The nanobody covers a mostly helical surface of an acylphosphatase from Bacteroidota, where hydrophobic side chains lie among acidic and basic ones and a neighbouring strand adds to the site. Every structure and binding outcome here is a computational estimate, and none has been measured.

The target sequence, possibly a single domain of the protein: MVCYQIRVVGKVQGVFYRASTKTVADELGVKGWVKNELDGSVLIEAEGTKDKLIDLMAWCKKGPLHAKVDSIERTEVDLKHHNVFLIRH

The starting nanobody: QVQLVESGGALVQPGGSLRLSCAASGFIVRYAEMRWYRQAPGKEREWVAGIEAVTGDTKYEDSVKGRFTISRDDARNTVYLQMNSLKPEDTAVYYCAKVILENDEIQSVYWGQGTQVTVSS

Folding the sequences together gives this model.
């Protein structure tokens, strides 16, 4: 079990990125949250096995249909013991 | 636990066809970088075909282009390799692989046990 913060840079707000991320995270069994940042990026905190988080990040690099992802940046953080995956505002 | 189980290998005559299957468990193939490799006797394992996570874009080694087709059935969590116009040079053990990429470089590989394909008259 590891916890990553994933920062997604690009045309990623207003394109259903957060809702789509929750759908994928729930399907993978990944816990945490996703939110929009003031700088236009999307921040994800994702907790699960390393393999599941790598699979989530493979999706994050593409995003939903209208997203244009320029880059993602991953940082490992302390475990938070998330029980659900939430959209934050 | 990641597991990959290949099946469908057989003895076939030159010009014949086979369809290999790779049943996956412990992960969802749609979100994974999936590849087929093969290893002929006395040779190194070599890449044959790949299907990209999410997009489903396919790539092939030059010697199999136009003859082999990789595909993915997300509902069955299974990857296939359709092999047509088989040649004796295609004789090998075929391996399904989940490839872990970081910065477009292979970090690690999960292998199946392999399935033998033999092409001879």
């Amino acid at each position: 079990m590891v916890c990553y913060q994933i920062r997604v840079v690009g045309k990623v707000q207003g394109v259903f990125y957060r809702a789509s991320t929750k759908t994928v995270a729930d399907e993978l069994g990944v816990k945490g949250w996703v939110k929009n940042e003031l700088d236009g990026s999307v921040l994800i905190e994702a907790e699960g096995t390393k393999d599941k988080l790598i699979d989530l990040m493979a999706w994050c690099k593409k995003g939903p249909l209208h997203a244009k992802v320029d880059s993602i940046e991953r940082t490992e953080v302390d475990l938070k013991h998330h029980n659900v995956f939430l959209i934050r505002h | 636990q990641v597991q990959l189980v290949e099946s469908g290998g057989a003895l076939v005559q030159p010009g014949g066809s086979l369809r290999l299957s790779c049943a996956a468990s412990g992960f969802i193939v749609r979100y994974a970088e999936m590849r087929w490799y093969r290893q002929a006797p006395g040779k190194e394992r070599e890449w044959v075909a790949g299907i990209e996570a999410v997009t489903g874009d396919t790539k092939y080694e030059d010697s199999v282009k136009g003859r082999f087709t990789i595909s993915r059935d997300d509902a069955r969590n299974t990857v296939y390799l359709q092999m047509n116009s088989l040649k004796p040079e295609d004789t090998a053990v075929y391996y399904c692989a989940k490839v872990i990429l970081e910065n477009d470089e292979i970090q690690s590989v999960y292998w199946g046990q392999g399935t033998q394909v033999t092409v001879s008259s």

Residues are numbered sequentially along each chain, not by an antibody scheme. In the starting binder's first loop, CDR1, I28 rests against target E27, while Y31 hydrogen-bonds to E27 and nestles among target V24, L28, D55 and W59. In CDR2, V54 meets target A58, W59 and K62, and T55 also touches K62. In CDR3, K98 and E102 form salt bridges with target D55 and R74 respectively, and Y110 lies against target D51 and hydrogen-bonds to it. Each candidate is built on and compared with the best design so far, called the reference.

What does I to Y at position 28, in CDR1, do to the starting design? The candidate underperforms in silico and is set aside. Isoleucine rests against target E27, whereas with tyrosine the binder cannot be placed reliably. The larger ring may not fit there, but there are no dependable new contacts to confirm this.

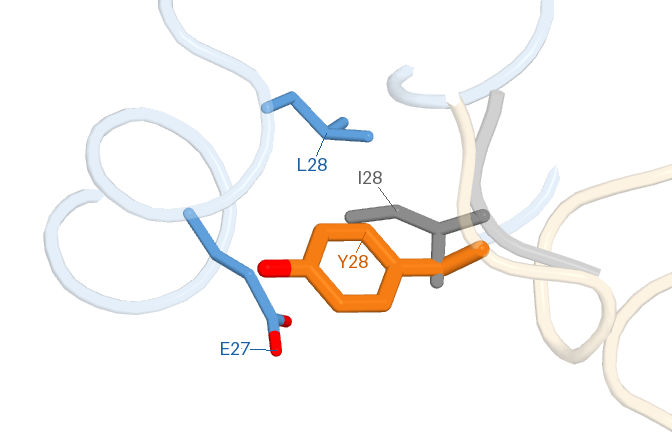
I to Y at position 28 near target E27 and L28, with the old side chain gray, the new one orange and target residues blue. In every panel, a dashed line is a polar contact in that particular model; a bond that most other predictions lack is treated as absent in the text.

How does E to D at position 102, in CDR3, fare? It outperforms the start in silico and becomes the reference. Glutamate pairs with target R74; aspartate keeps that salt bridge and also engages target K50. Elsewhere, binder R30 gains a salt bridge with target E27. Shortening the side chain by a carbon seems to place the same negative charge better between the basic residues.

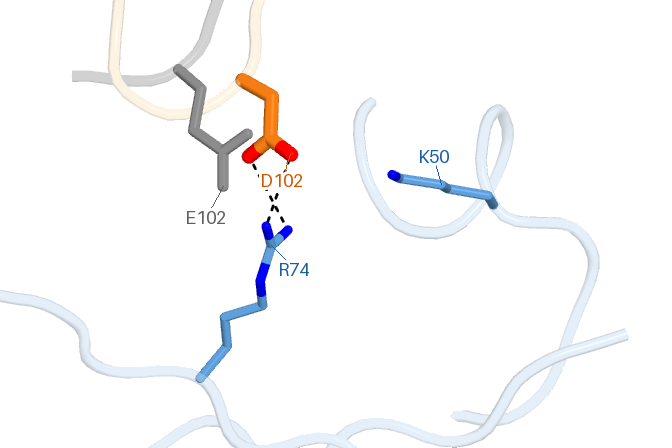
E to D at position 102, with target K50 and R74.

What follows from Q to E at position 107, also in CDR3? In silico this candidate outperforms the reference, so the mutation is carried forward. Glutamine has no lasting contact with the target, but glutamate forms a salt bridge with target K50. The side chains are nearly the same size, which points to charge as the useful difference.

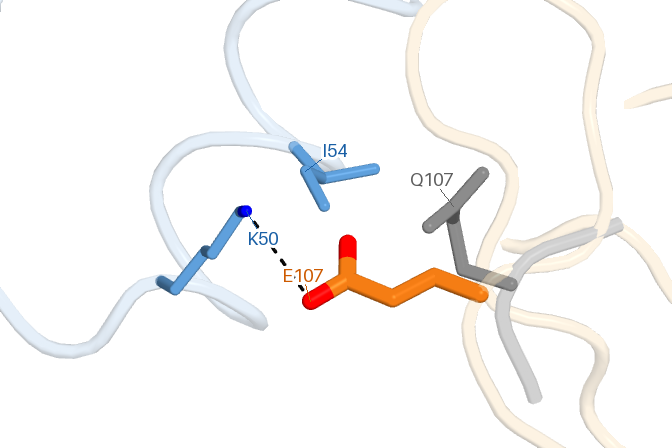
Q to E at position 107, with target K50 and I54.

What happens with E to R at position 107? The result underperforms in silico, and glutamate stays. Arginine lies against target K50 and finds a salt bridge with target D51, but it puts a positive charge beside the lysine that glutamate attracts. The new pairing apparently cannot make up for turning that attraction into repulsion.

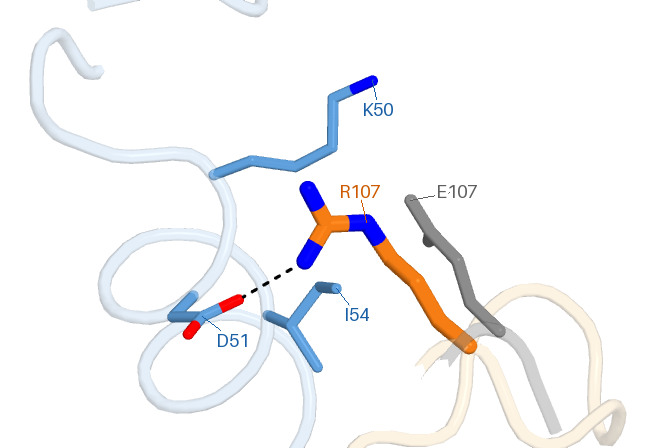
E to R at position 107, beside target K50, D51 and I54.

How does the design respond to I to W at position 100, in CDR3? It underperforms by a wide margin in silico, leaving the reference unchanged. Isoleucine sits against target D51 and I54, while the tryptophan candidate has no trustworthy docked arrangement. A fused ring system is probably too bulky for this space.

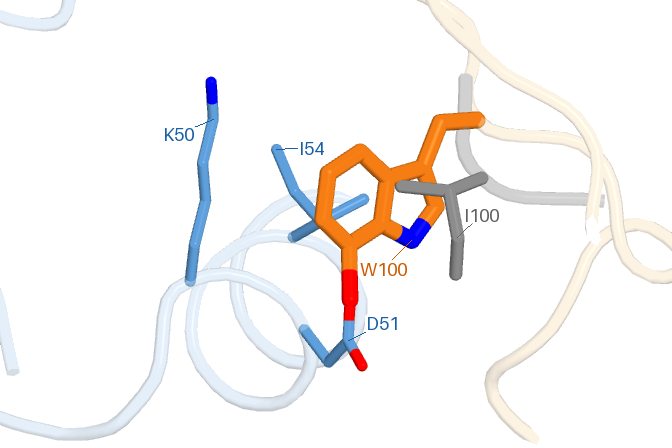
I to W at position 100, beside target K50, D51 and I54.

What is the effect of E to K at position 105, in CDR3? The candidate outperforms the reference in silico and replaces it. Neither side chain makes steady contact with the target, so contacts do not explain the gain. Reversing the charge might alter longer-range electrostatics or the loop's preferred shape, but that is conjecture.

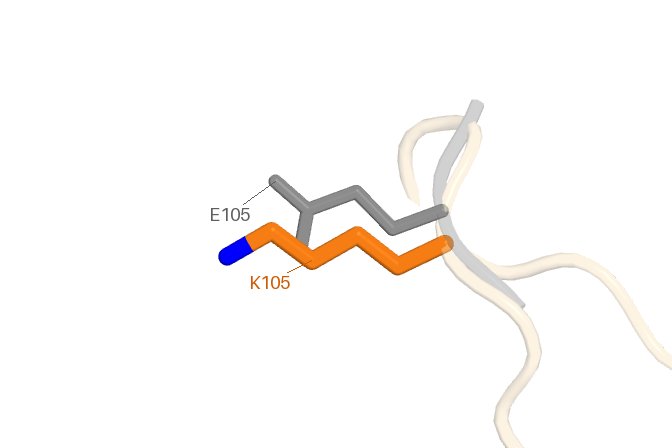
E to K at position 105, with no target residue near enough to draw.

Where does D to R at position 102 rank? It greatly underperforms in silico, and aspartate is retained. The salt bridges with target K50 and R74 give way to a complex that cannot be modelled with confidence. Arginine is long and positive, so it would probably crowd and repel the residues that aspartate attracts.

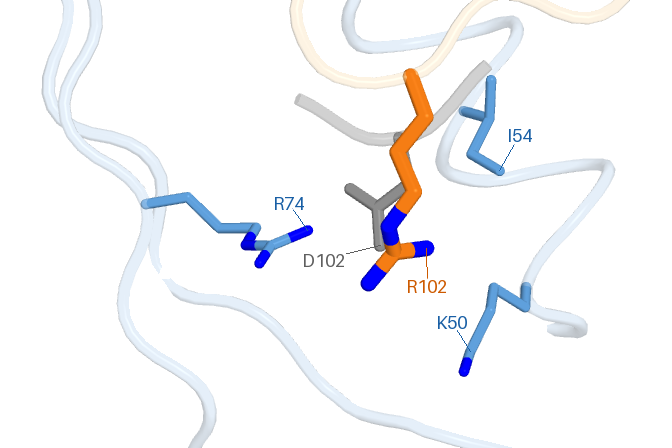
D to R at position 102, with target K50, I54 and R74.

What comes of L to P at position 101, in CDR3? This mutation underperforms severely in silico and is dropped. Leucine only grazes target I54, yet proline leaves the binder without a reliable placement. Proline restricts the backbone and lacks an amide hydrogen, so it may distort the stretch that presents binder I100 and D102 to the target.

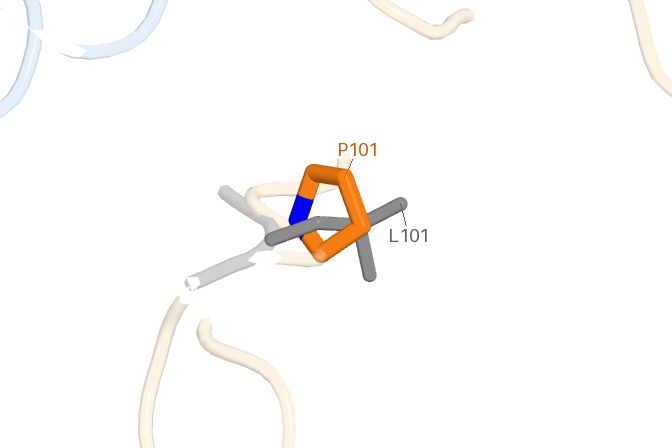
L to P at position 101, with no target residue close enough to show.

How does D to Q at position 102 compare with the reference? In silico it underperforms by a long way, so aspartate remains. Where aspartate pairs with target K50 and R74, glutamine yields no dependable model of the complex. Glutamate, of similar length, does pair with R74 in the starting design, which suggests that the missing charge matters more than the extra reach.

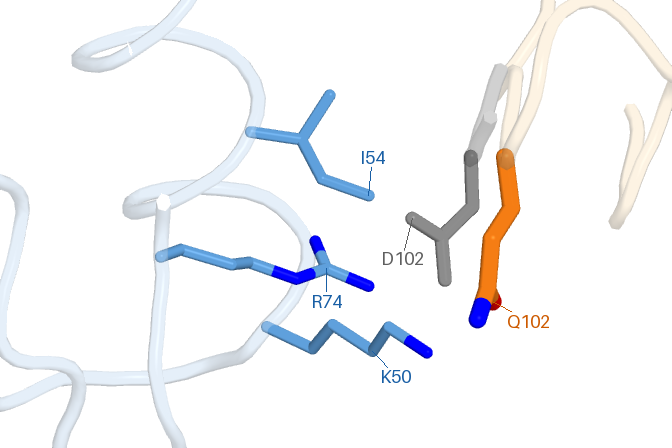
D to Q at position 102, laid onto the earlier design's pose, with target K50, I54 and R74.

What does E to P at position 107 bring? The candidate heavily underperforms in silico and is discarded. Glutamate both leans on target K50 and pairs with its charge; with proline, the binder's position becomes uncertain. Glutamine and arginine also lack the negative charge yet still allow a defined complex, so backbone strain is a likely additional cost.

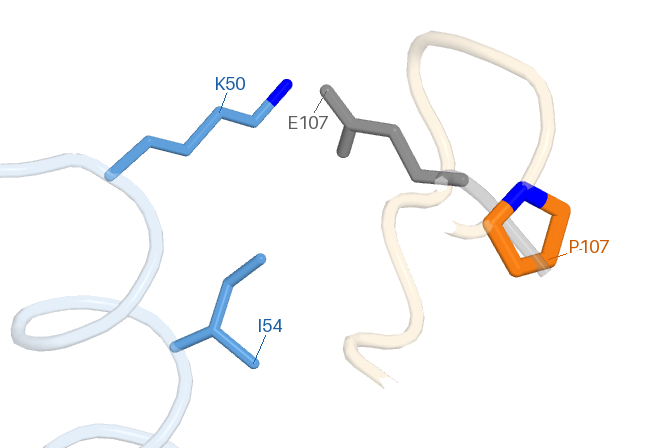
E to P at position 107, laid onto the earlier design's pose, with target K50 and I54.

What about D to N at position 102? It underperforms sharply in silico, and the reference stands. Aspartate's salt bridges with target K50 and R74 are replaced by no credible binding arrangement. Asparagine closely matches aspartate in size and shape but is neutral, making this strong evidence that the modelled interface depends on a negative charge here.

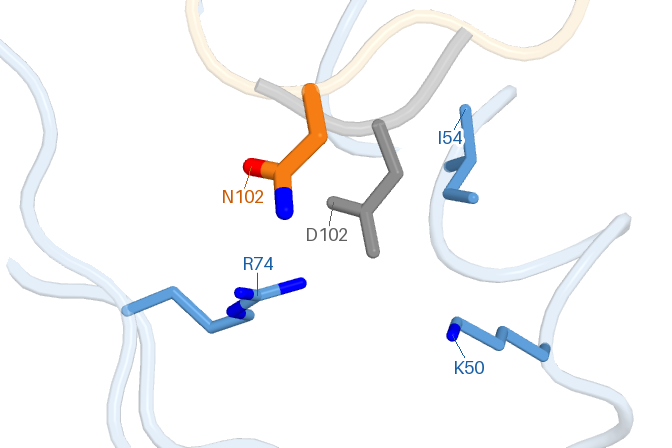
D to N at position 102, with target K50, I54 and R74.

How does A to S at position 32, in CDR1, turn out? It roughly matches the reference in silico and is not adopted. Alanine and serine each just brush target D55. The added hydroxyl could in principle form a hydrogen bond, but it appears neither to gain a useful partner nor to get in the way.

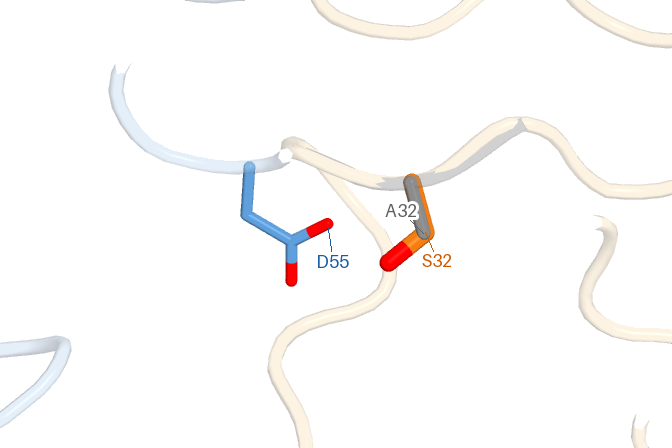
A to S at position 32, with target D55.

What results from N to G at position 103, in CDR3? The glycine candidate underperforms in silico, so asparagine is kept. A faint contact with target R74 disappears, and over in CDR2, binder V54 loses its contact with target A58. Glycine allows more backbone freedom, which may loosen the loop and shift how the whole nanobody sits.

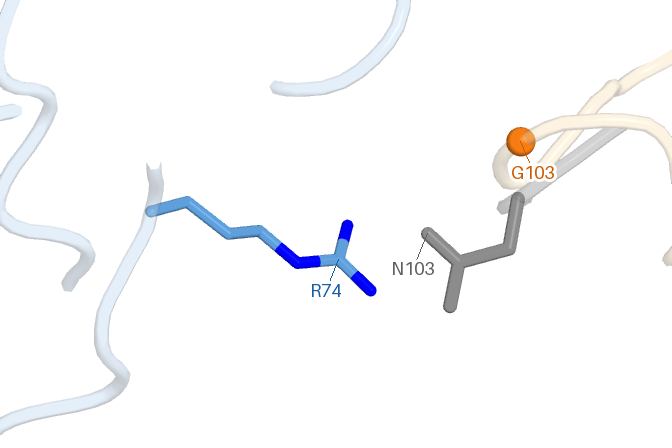
N to G at position 103, with target R74.

How does K to Y at position 98, near the base of CDR3, perform? It markedly underperforms in silico, falling far behind the reference, which stays. Lysine forms a salt bridge with target D55, while the tyrosine candidate cannot be docked with any certainty. A rigid, neutral ring cannot supply that charge pairing and may also be hard to accommodate.

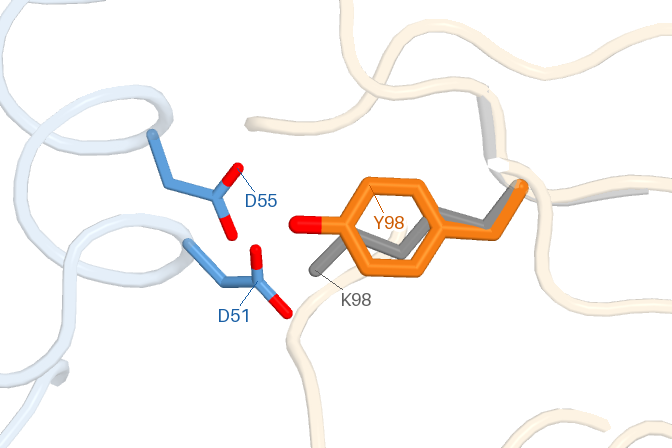
K to Y at position 98, laid onto the earlier design's pose, with target D51 and D55.

Where does I to V at position 100 leave the design? It performs about level with the reference in silico, and isoleucine stays. In this reference isoleucine contacts target D51, and valine contacts both D51 and I54. The smaller hydrophobic side chain seems to be tolerated, although touching I54 brings no evident gain by itself.

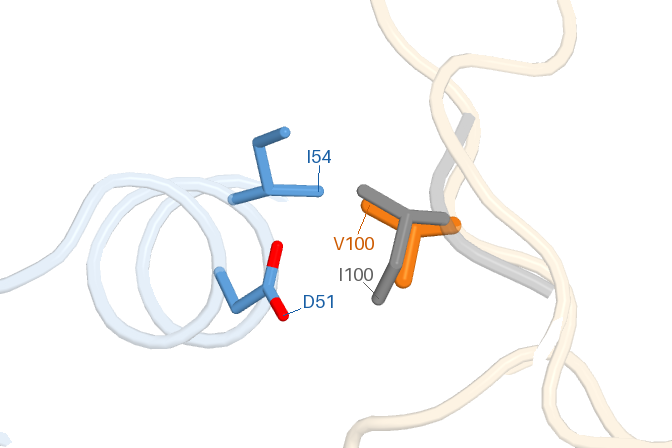
I to V at position 100, with target D51 and I54.

And what of I to L at position 100? Leucine outperforms isoleucine in silico, and this candidate becomes the reference. It keeps the contact with target D51 and adds target I54. Valine reaches the same residues without a gain, so the difference probably lies in the quality of fit: leucine has isoleucine's volume but branches farther from the backbone.

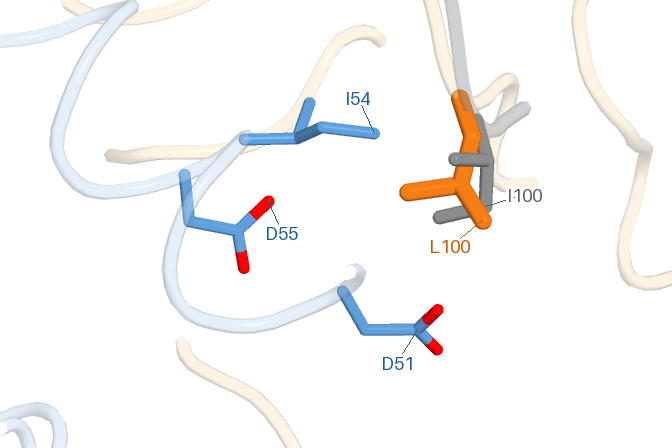
I to L at position 100, with target D51, I54 and D55.

What does L to H at position 101 do? In silico the candidate underperforms, and leucine is retained. Both side chains make only glancing contact with target I54, so the contacts offer no explanation. The more polar histidine may be less suited to supporting the loop's shape.

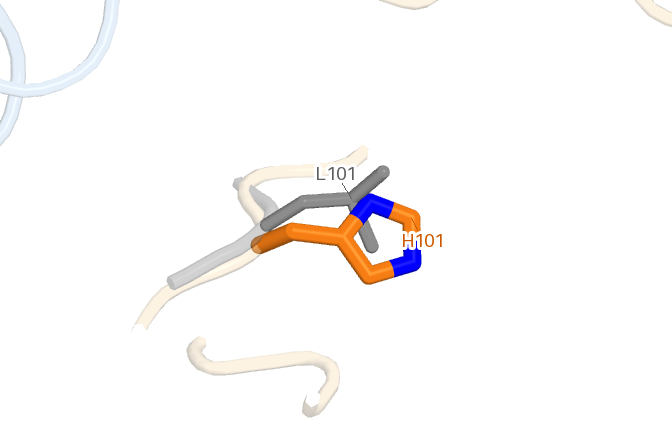
L to H at position 101, with no target residue within drawing range.

How does L to F at position 100 fare? It underperforms drastically in silico and is not kept. Like leucine, phenylalanine lies against target D51 and I54, but binder D102 loses its salt bridge with target K50. The ring may push the loop out of position, a reading consistent with the result for tryptophan.

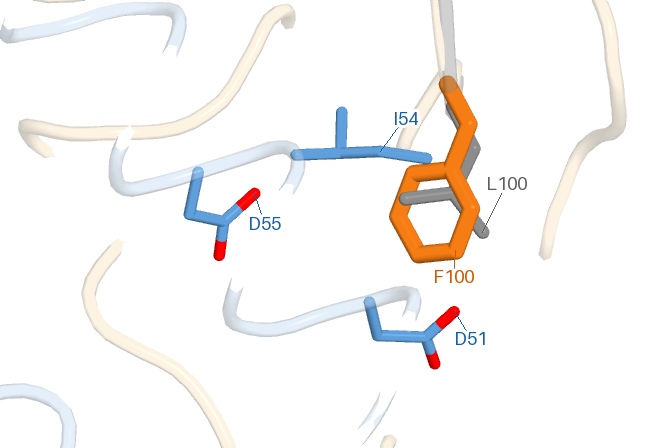
L to F at position 100, with target D51, I54 and D55.

What is the outcome of Y to A at position 31, in CDR1? The candidate underperforms by a large margin in silico, so tyrosine stays. Its ring sits among target V24, L28, D55 and W59, and it hydrogen-bonds to target E27. With alanine, no convincing complex emerges, presumably because a methyl group replaces neither the broad packing surface nor the hydrogen bond.

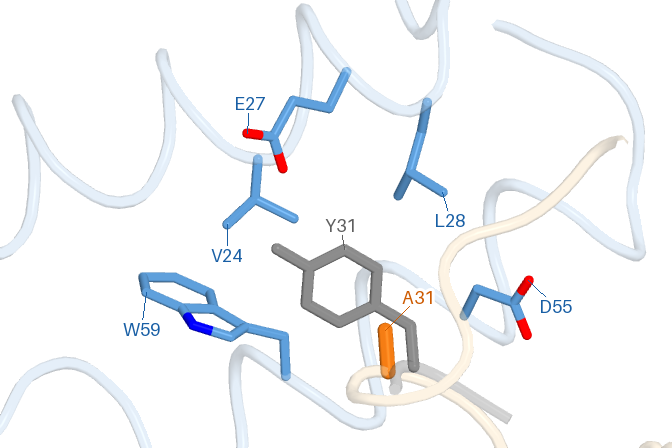
Y to A at position 31, with target V24, E27, L28, D55 and W59.

The best design overall combines E to D at position 102, Q to E at position 107, E to K at position 105 and I to L at position 100. It far outperforms the start in silico, and its interface is predicted with confidence.

Its sequence: QVQLVESGGALVQPGGSLRLSCAASGFIVRYAEMRWYRQAPGKEREWVAGIEAVTGDTKYEDSVKGRFTISRDDARNTVYLQMNSLKPEDTAVYYCAKVLLDNDKIESVYWGQGTQVTVSS

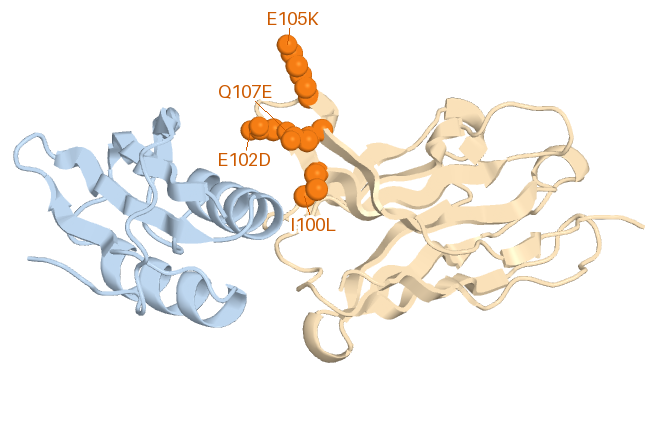
The whole final complex, with the target pale blue, the binder pale orange and the side chains that differ from the start as orange spheres.

Against this target, the predictions favor a CDR3 whose charges complement the surface. Binder D102 pairs with target K50 and R74, binder E107 with target K50, and binder K98 with target D55. Position 102 does best with the shorter acid, and neutral amides are poorer than acids at both 102 and 107. Lysine is preferred to glutamate at 105, for reasons the contacts do not reveal.

For packing, the predictions favor tyrosine at binder position 31, against the target patch around V24, L28 and W59, and a medium-sized aliphatic side chain at 100, ideally leucine, against target D51 and I54. Binder I28 on target E27, V54 on target W59 and K62, and Y110 on target D51 complete the interface, though no candidate tests V54 or Y110.

The binder changes to avoid, by these predictions, are positive charge at 102 or 107, aromatic rings at 28, 98 or 100, and loss of the ring at 31. The loop's shape also appears to need protecting, even where it hardly meets the target, which argues against proline at 101 or 107, histidine at 101 and glycine at 103.